# Side-chain recognition between a minibinder and a flavodoxin-like protein

The target was a flavodoxin-like domain-containing protein from the Terrabacteria group.

Target sequence: MDRKILVAYASWTGSTGEVAEAIGQALHNGITQVDVLPARAVTDISPYRAVVLGTPVHAGRIHADVLAFLKVHHKALSKVPVAYFVVCLTMKDDTEANRRRATAYLNPLYRKAPQVQPVSVGLFAGALRYTQQVSFPLRLVLKAMKSMEGDYRNWDTIRAWATSIRPALLGS

Starting binder sequence: EEELSEEEEEERERQAEEAYLLMSDIFEMTRSEPVEKRLRSIRKMLAVIARAKKEGYKMSRRMRRLAARMRAAL

Folding the sequences together gives this model.
């Protein structure tokens, strides 16, 4: 029986979760079973033949749930194909310098799980939109910074990456 | 009033962390803006921090450092 692909993600504001859903749909491609789940919700990765793990980056930091996911599952992850993706405002401008900065955000993942070597890393722009949540200090920031809201995600690039890594995730 | 401070305190801490992360992202993003727009954005963020402090929000060490970096960029 073919096992399925897991797309596990963390998200502070939802934008990384939407990227994870788009990746899952591209990997499914009408035939492959793909689960798209918050990393916190995943207790057992044995049903999965491959794992895509995604994190947002804010203030130069990746989400703690992704580090916790690696701490729990690193041994099993070392035995299947793994890909990482990053969603960050640094990639709003896709330059060589910004790709280096975005790649460096993953260093804590490599330190946490050095035996997990990803077959690919996706570097994607995020969105600056927090209009769905109303919280006191965040509301003040959103009100003051309304003109800076924007969605910088390139959905064609995200889907193309997912399609391009599919052979490595399903291979041999 | 003095009710439900434990759960409200946890929520306030979560909101303060989100505000810090958001401001840090915005400050980083201002590097690509024209100078006059960058200065306006920095002044707005500093005003939000001052308002939050006046309303009793505790400023974390990270938030105070961020405010200092923003002032230095003016």
């Amino acid at each position: 029986m073919d096992r399925k692909i897991l797309v596990a993600y963390a998200s502070w504001t939802g934008s990384t979760g939407e990227v994870a859903e788009a990746i899952g749909q591209a990997l499914h491609n009408g035939i492959t079973q793909v689960d798209v789940l918050p990393a916190r919700a995943v207790t057992d990765i044995s049903p999965y033949r491959a794992v895509v793990l995604g994190t947002p980056v804010h203030a130069g930091r990746i989400h703690a749930d992704v580090l916790a996911f690696l701490k729990v599952h690193h041994k099993a992850l070392s035995k299947v194909p793994v890909a990482y993706f990053v969603v960050c405002l640094t990639m709003k401008d896709d330059t060589e310098a910004n790709r280096r900065r975005a790649t460096a955000y993953l260093n804590p993942l490599y330190r946490k799980a050095p035996q997990v070597q990803p077959v690919s890393v996706g570097l994607f722009a995020g969105a600056l939109r927090y209009t769905q949540q109303v919280s006191f200090p965040l509301r003040l920031v959103l009100k003051a910074m309304k003109s800076m809201e924007g969605d910088y995600r390139n959905w064609d690039t995200i889907r193309a990456w997912a399609t391009s890594i599919r052979p490595a995730l399903l291979g041999s | 009033e003095e009710e439900l401070s434990e759960e409200e305190e946890e929520e306030r801490e979560r909101q303060a962390e989100e505000a810090y992360l958001l401001m840090s992202d915005i400050f980083e993003m201002t590097r690509s803006e024209p100078v006059e727009k960058r200065l306006r954005s920095i002044r707005k963020m500093l005003a939000v921090i001052a308002r939050a402090k006046k309303e009793g929000y505790k400023m974390s060490r990270r938030m105070r450092r961020l405010a200092a970096r923003m002032r230095a960029a003016l």

None of these binders was made or assayed, so every structure and binding effect is a prediction.

## 1. K to H at position 44

In the starting design, the first baseline, K44 on the binder's second helix lay against target A144 and M145. With histidine there, computed binding was about the same. H44 kept only A144. Elsewhere, binder Q15 gained a hydrogen bond to the target's S135 backbone and binder V48 reached target A144, while binder L22 lost target L138 and V141. These shifts may have offset one another. The mutation was not kept.

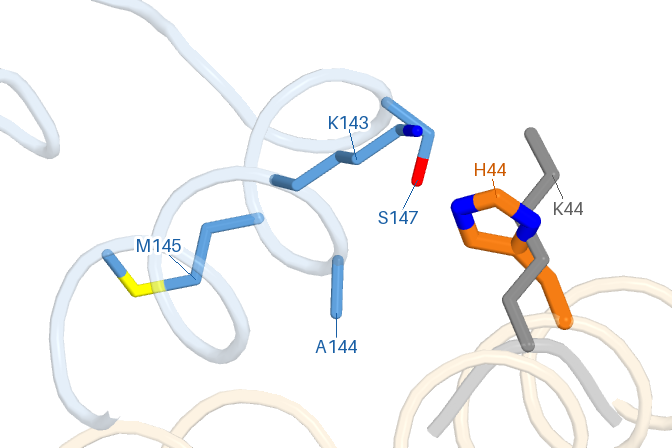
K to H at position 44, with the old side chain gray, the new one orange, and target K143, A144, M145 and S147 blue. Each close-up shows one of several predicted models, with close polar atoms joined by dashes; the text follows the consensus of the predictions, so the two can differ.

## 2. E to Q at position 18

E18, on the binder's first helix, only grazed target S135 and L138. Exchanging its acid for an amide was predicted to be harmless. Q18 settled against target L138, but the closer contact apparently brought no net benefit, and E18 stayed.

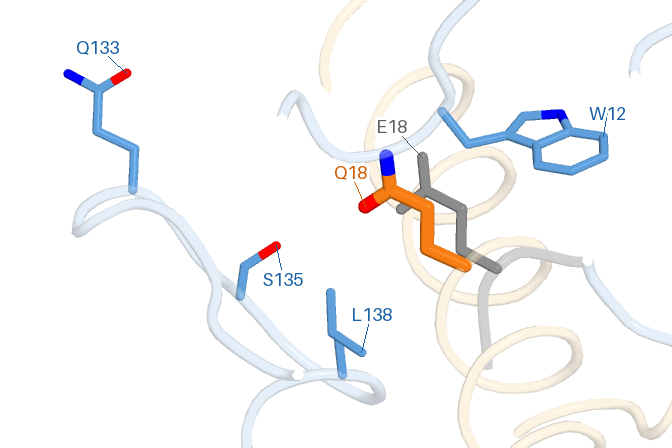
E to Q at position 18, with target W12, Q133, S135 and L138.

## 3. E to Y at position 17

Tyrosine replaced E17, a first-helix residue that formed a salt bridge with target R61. Predicted affinity hardly moved. Y17 merely brushed R61, which suggested that the bridge had contributed little, as is common for ion pairs exposed to water. The baseline was unchanged.

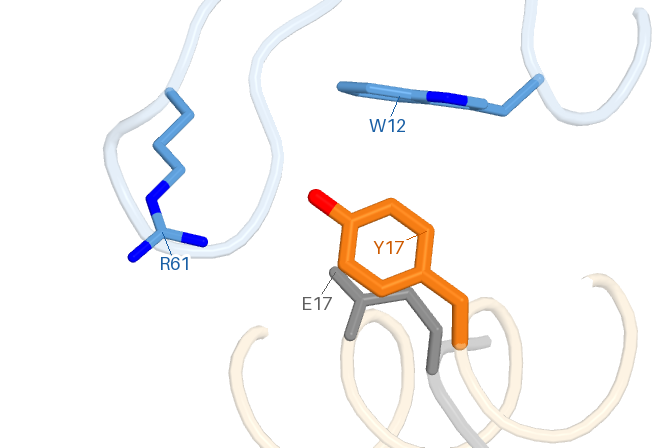
E to Y at position 17, with target W12 and R61.

## 4. M to F at position 29

Farther along the first helix, binder M29 touched target L89, K92 and Y152. The phenylalanine variant was an equally good predicted binder, or nearly so. F29 retained only K92, and binder D25 lost its hydrogen bond to the target's A59 backbone. The contacts did not explain why these losses were tolerated. M29 was retained.

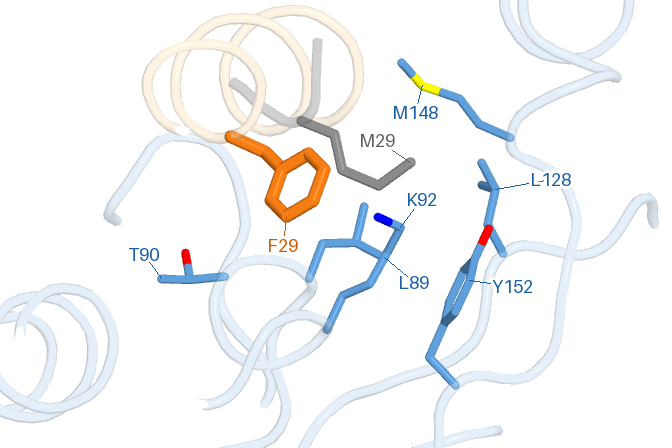
M to F at position 29, with target L89, T90, K92, L128, M148 and Y152.

## 5. I to V at position 26

Binder I26, on the first helix, met a hydrophobic patch formed by target L128, M145 and M148. Shortening it to valine left computed binding about level. V26 held both methionines, although both it and binder L22 lost target L128. The patch seemed to accept a slightly smaller branched residue, but isoleucine remained in the baseline.

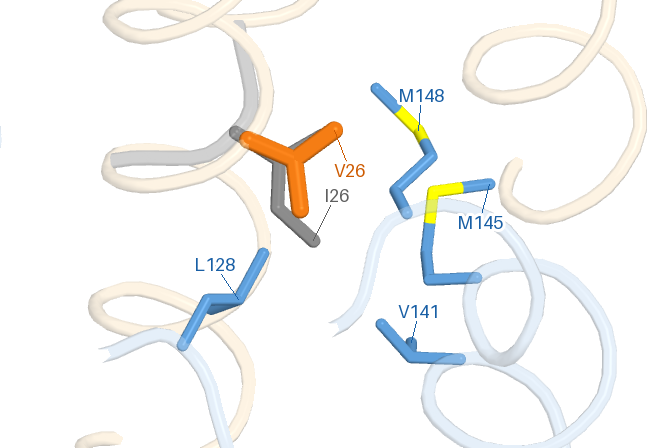
I to V at position 26, with target L128, V141, M145 and M148.

## 6. V to T at position 48

V48, on the binder's second helix, rested on target L140 and V141. Threonine was predicted to be harmless and was not adopted. T48 touched only L140, and binder Q15 lost target S135. Threonine's close resemblance to valine in size and shape probably made its hydroxyl tolerable.

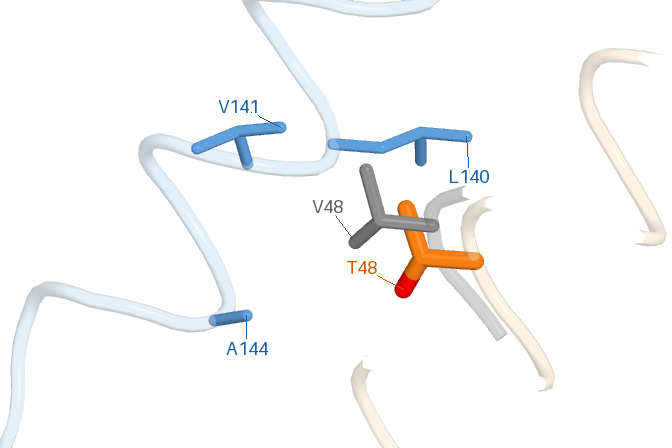
V to T at position 48, with target L140, V141 and A144.

## 7. D to K at position 25

From the first helix, binder D25 made hydrogen bonds to target H58 and the A59 backbone, and lay against H58 and L89. With lysine in its place, predicted affinity was lower, so D25 stayed. K25 could not be placed reliably, leaving its contacts unknown. A long, positive side chain unable to accept hydrogen bonds was plausibly a poor substitute beside this target loop.

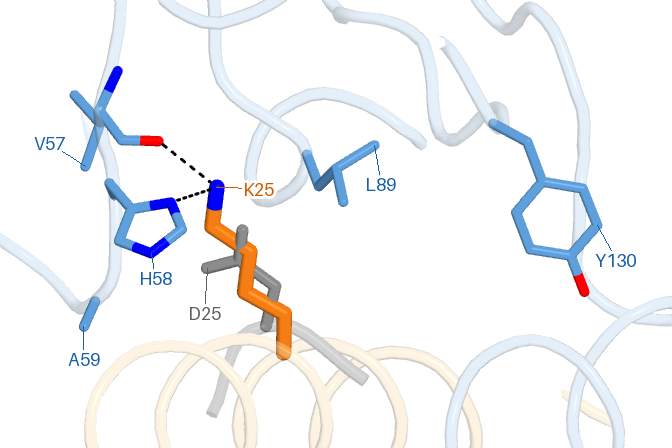
D to K at position 25, with target V57, H58, A59, L89 and Y130.

## 8. K to S at position 44

This mutation cut back the second-helix lysine that touched target A144 and M145. The variant was expected to bind about as well as the baseline. S44 had no lasting contact with the target, and binder L22 lost target L128. Together with the histidine variant, this implied that position 44 contributed little. K44 was left in place.

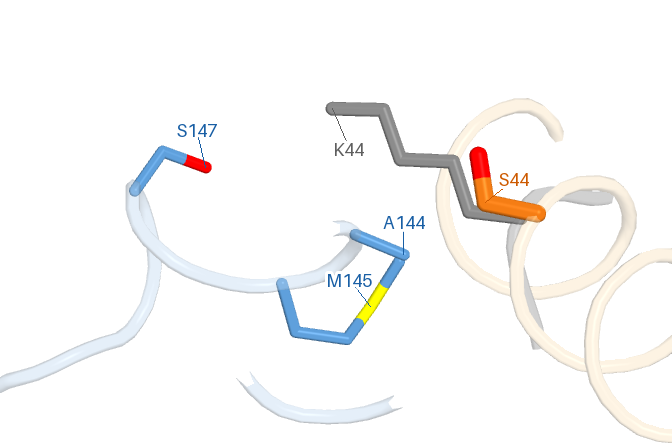
K to S at position 44, with target A144, M145 and S147.

## 9. Q to E at position 15

Binder Q15, on the first helix, sat against target S135 and P137. When it became glutamate, computed binding went up, and the variant became the baseline. E15 touched the same residues, so charge was a likelier cause than packing. Target S135 lay just before a helix, and the amino end of a helix often favors a nearby negative charge.

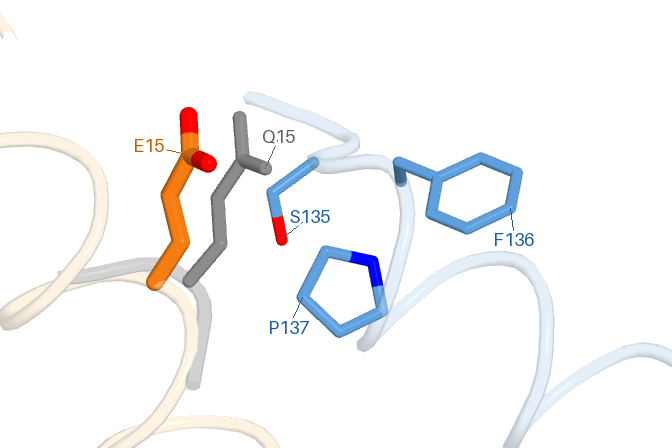
Q to E at position 15, with target S135, F136 and P137.

## 10. E to K at position 15

Lysine reversed the charge of the new binder E15, beside target S135 and P137. This variant was a poorer predicted binder, and glutamate was kept. K15 found no stable partner. Binder A19, L22 and I26 lost target P137, V141 and M148, respectively, while binder M23 gained V141. The order of preference, acid over amide over base, supported an electrostatic explanation.

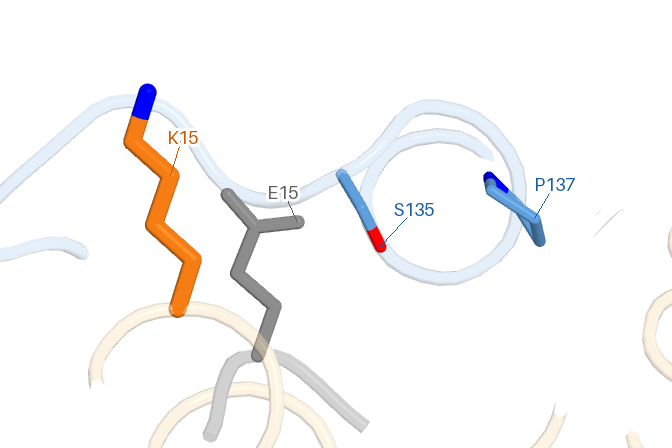
E to K at position 15, with target S135 and P137.

## 11. V to L at position 48

Leucine enlarged the second-helix side chain that faced target L140 and V141. The mutation was predicted to be harmful and was dropped. The placement of L48 was too uncertain to assign contacts. Since threonine had been tolerated, a compact shape may have mattered more here than hydrophobicity.

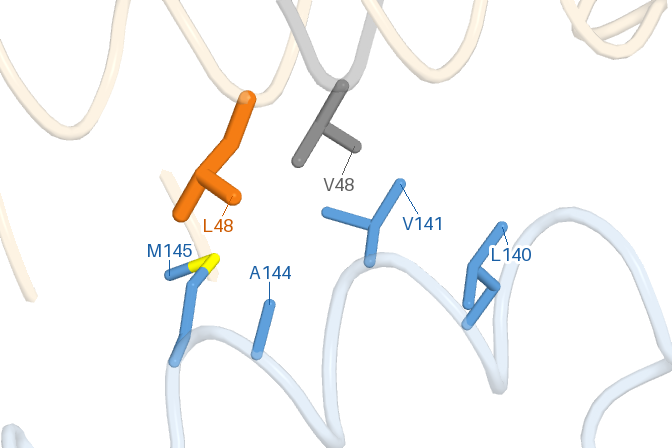
V to L at position 48, with target L140, V141, A144 and M145.

## 12. M to L at position 23

In the current baseline, M23 on the binder's first helix made only glancing contact with target V141. Predicted affinity was higher with leucine, which joined E15 in the baseline. L23 packed against V141, probably because its branched, less flexible side chain presented a steadier nonpolar surface.

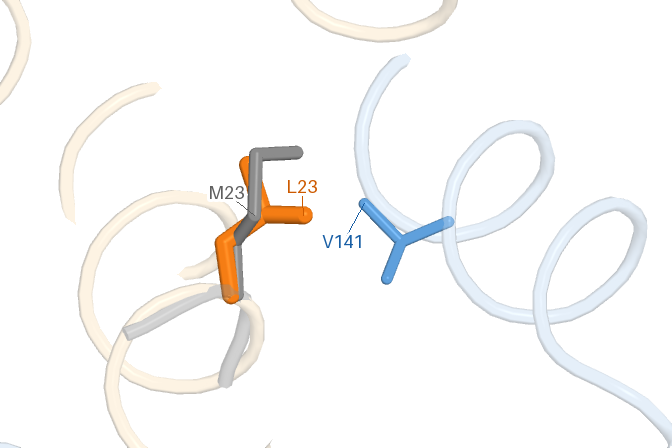
M to L at position 23, with target V141.

## 13. R to K at position 62

R62, on the binder's third helix, held a positive charge close to that of target R61. Lysine made no appreciable difference to computed binding and was not carried forward. K62 had no persistent target contact, so any relief from repulsion was apparently small or offset.

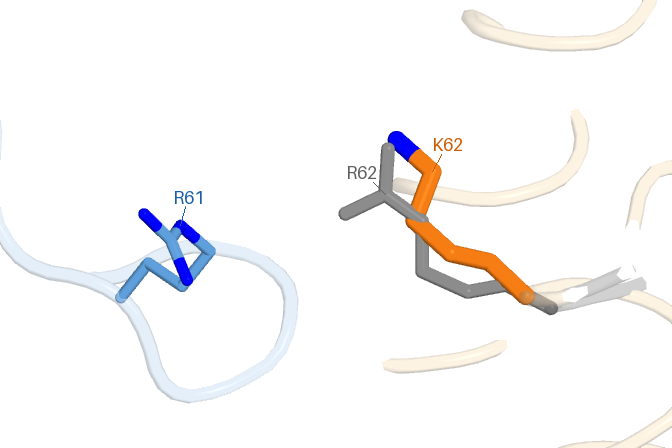
R to K at position 62, with target R61.

## 14. I to M at position 26

Methionine replaced the first-helix isoleucine that met target L128, M145 and M148. Computed binding went down sharply, and I26 stayed. M26 kept those partners and added target V141, while binder Y57 gained a hydrogen bond to the target's F136 backbone. However, binder A19 and Y20 lost target P137 and A59, respectively. Unlike the smaller valine, the longer side chain may have shifted the helix, gaining local contact at the expense of the overall fit.

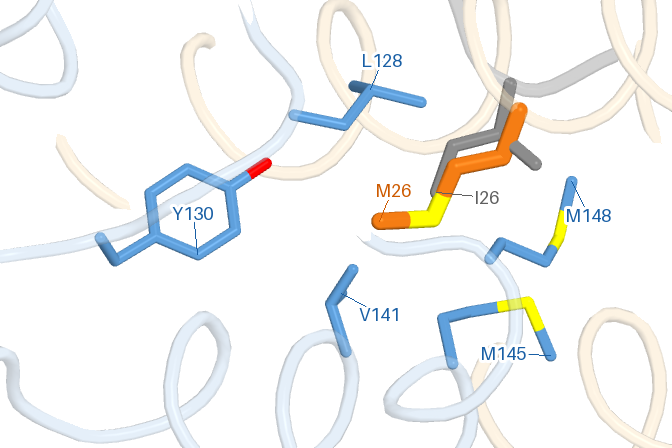
I to M at position 26, with target L128, Y130, V141, M145 and M148.

## 15. E to K at position 18

This mutation reversed the charge of first-helix E18, which lightly touched target S135 and L138. The variant was expected to be a much weaker binder and was discarded. K18 only skimmed L138. Binder E15 gained a hydrogen bond to target S135, but both it and binder A19 lost target P137. Because neutral glutamine had been tolerated, the added positive charge was a likelier cause than the missing acid.

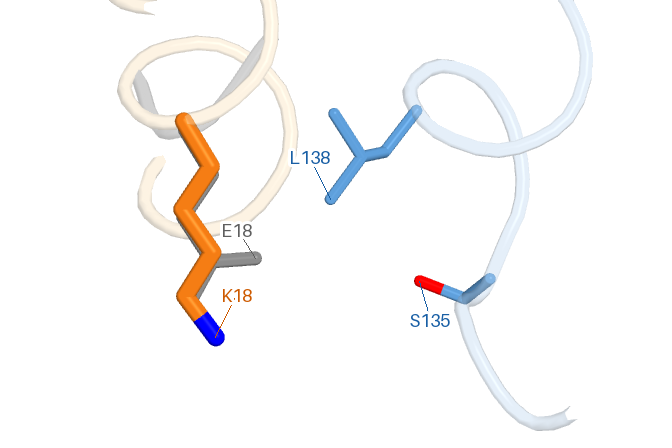
E to K at position 18, with target S135 and L138.

## 16. L to I at position 21

Binder L21, on the first helix, leaned on target W12 and H58. With its isomer isoleucine, predicted affinity was far higher, and this variant became the baseline. I21 kept H58 and traded W12 for target A59. Farther along, binder S32 gained packing and a hydrogen bond with target D93, while binder R31 approached the like charge of target R101. Branching nearer the backbone may have reseated the helix, spreading the benefit beyond the mutated site.

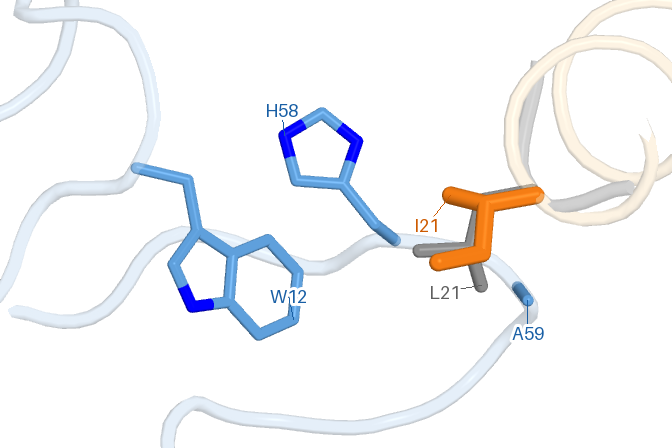
L to I at position 21, with target W12, H58 and A59.

## 17. R to K at position 62

Lysine again replaced third-helix R62, near target R61, now in a baseline containing I21. Computed binding went down, so arginine remained. This time K62 stayed close to the target's positive charge, but so had R62, and the contacts did not explain the loss. The mutation's effect seemed to depend on the rest of the binder.

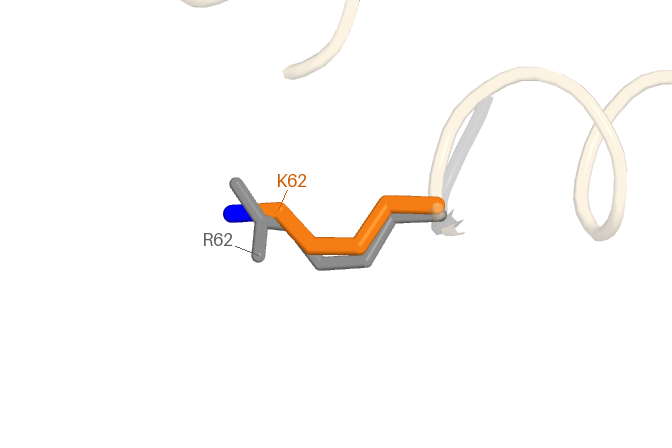
R to K at position 62, with no target residue near enough to be drawn.

## 18. L to Q at position 22

Binder L22, on the first helix, nestled among target L128, Y130, L138, V141 and L142. The glutamine variant was a far poorer predicted binder and was not kept. Q22 retained only L138. Binder E15 and A19 lost target P137, and binder D25 lost its bond to the target's A59 backbone. New contacts, from D25 to target L128 and from binder E28 to target L89 and T90, did not compensate. A polar amide was probably costly in so hydrophobic a pocket.

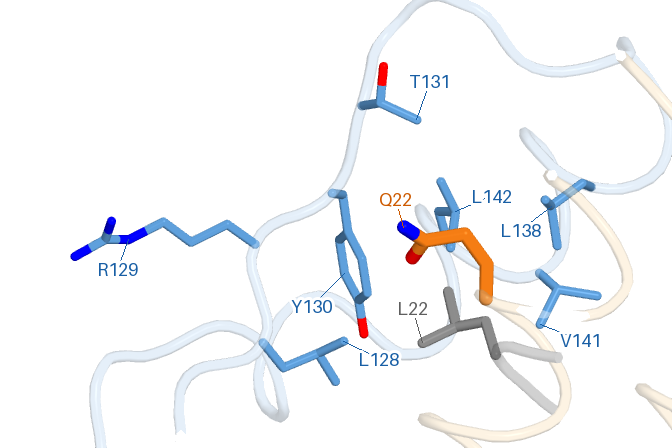
L to Q at position 22, with target L128, R129, Y130, T131, L138, V141 and L142.

## The final design and the target's preferences

The best design was variant 16, which combined Q to E at position 15, M to L at position 23 and L to I at position 21. It was expected to be a far stronger binder than the start, and its interface was modelled with confidence.

Final binder sequence: EEELSEEEEEEREREAEEAYILLSDIFEMTRSEPVEKRLRSIRKMLAVIARAKKEGYKMSRRMRRLAARMRAAL

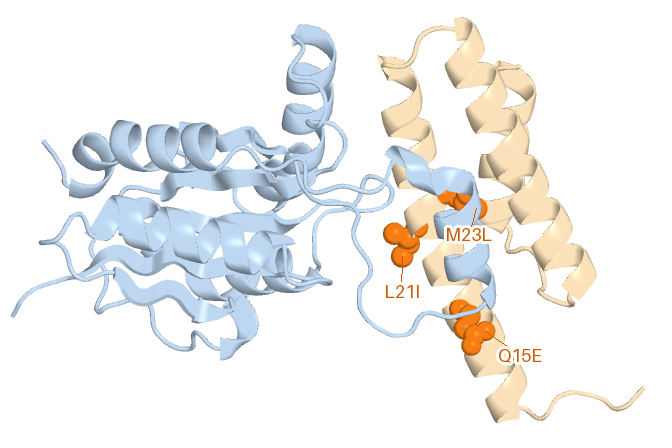
The final complex, with the target pale blue, the binder pale orange and the side chains that differ from the start as orange spheres.

The predictions favored an interface carried mainly by the binder's first helix, with closely fitted nonpolar side chains. These were leucine at 22 in the pocket around target L138 and L142, isoleucine at 21 against target H58 and A59, leucine at 23 on target V141, and isoleucine or valine at 26 beside target M145 and M148. On the second helix, position 48 suited a compact valine or threonine. Among polar residues, the predictions favored aspartate at 25, bonded to the target's H58 and A59 loop, and glutamate at 15, beside target S135 and P137. Binder positions 17, 29 and 44 tolerated the substitutions tried.

The changes to avoid, by the same predictions, were lysine at binder positions 15, 18 and 25, polar glutamine at 22, and longer side chains such as methionine at 26 or leucine at 48. Once I21 was present, position 62 was also better left as arginine than changed to lysine.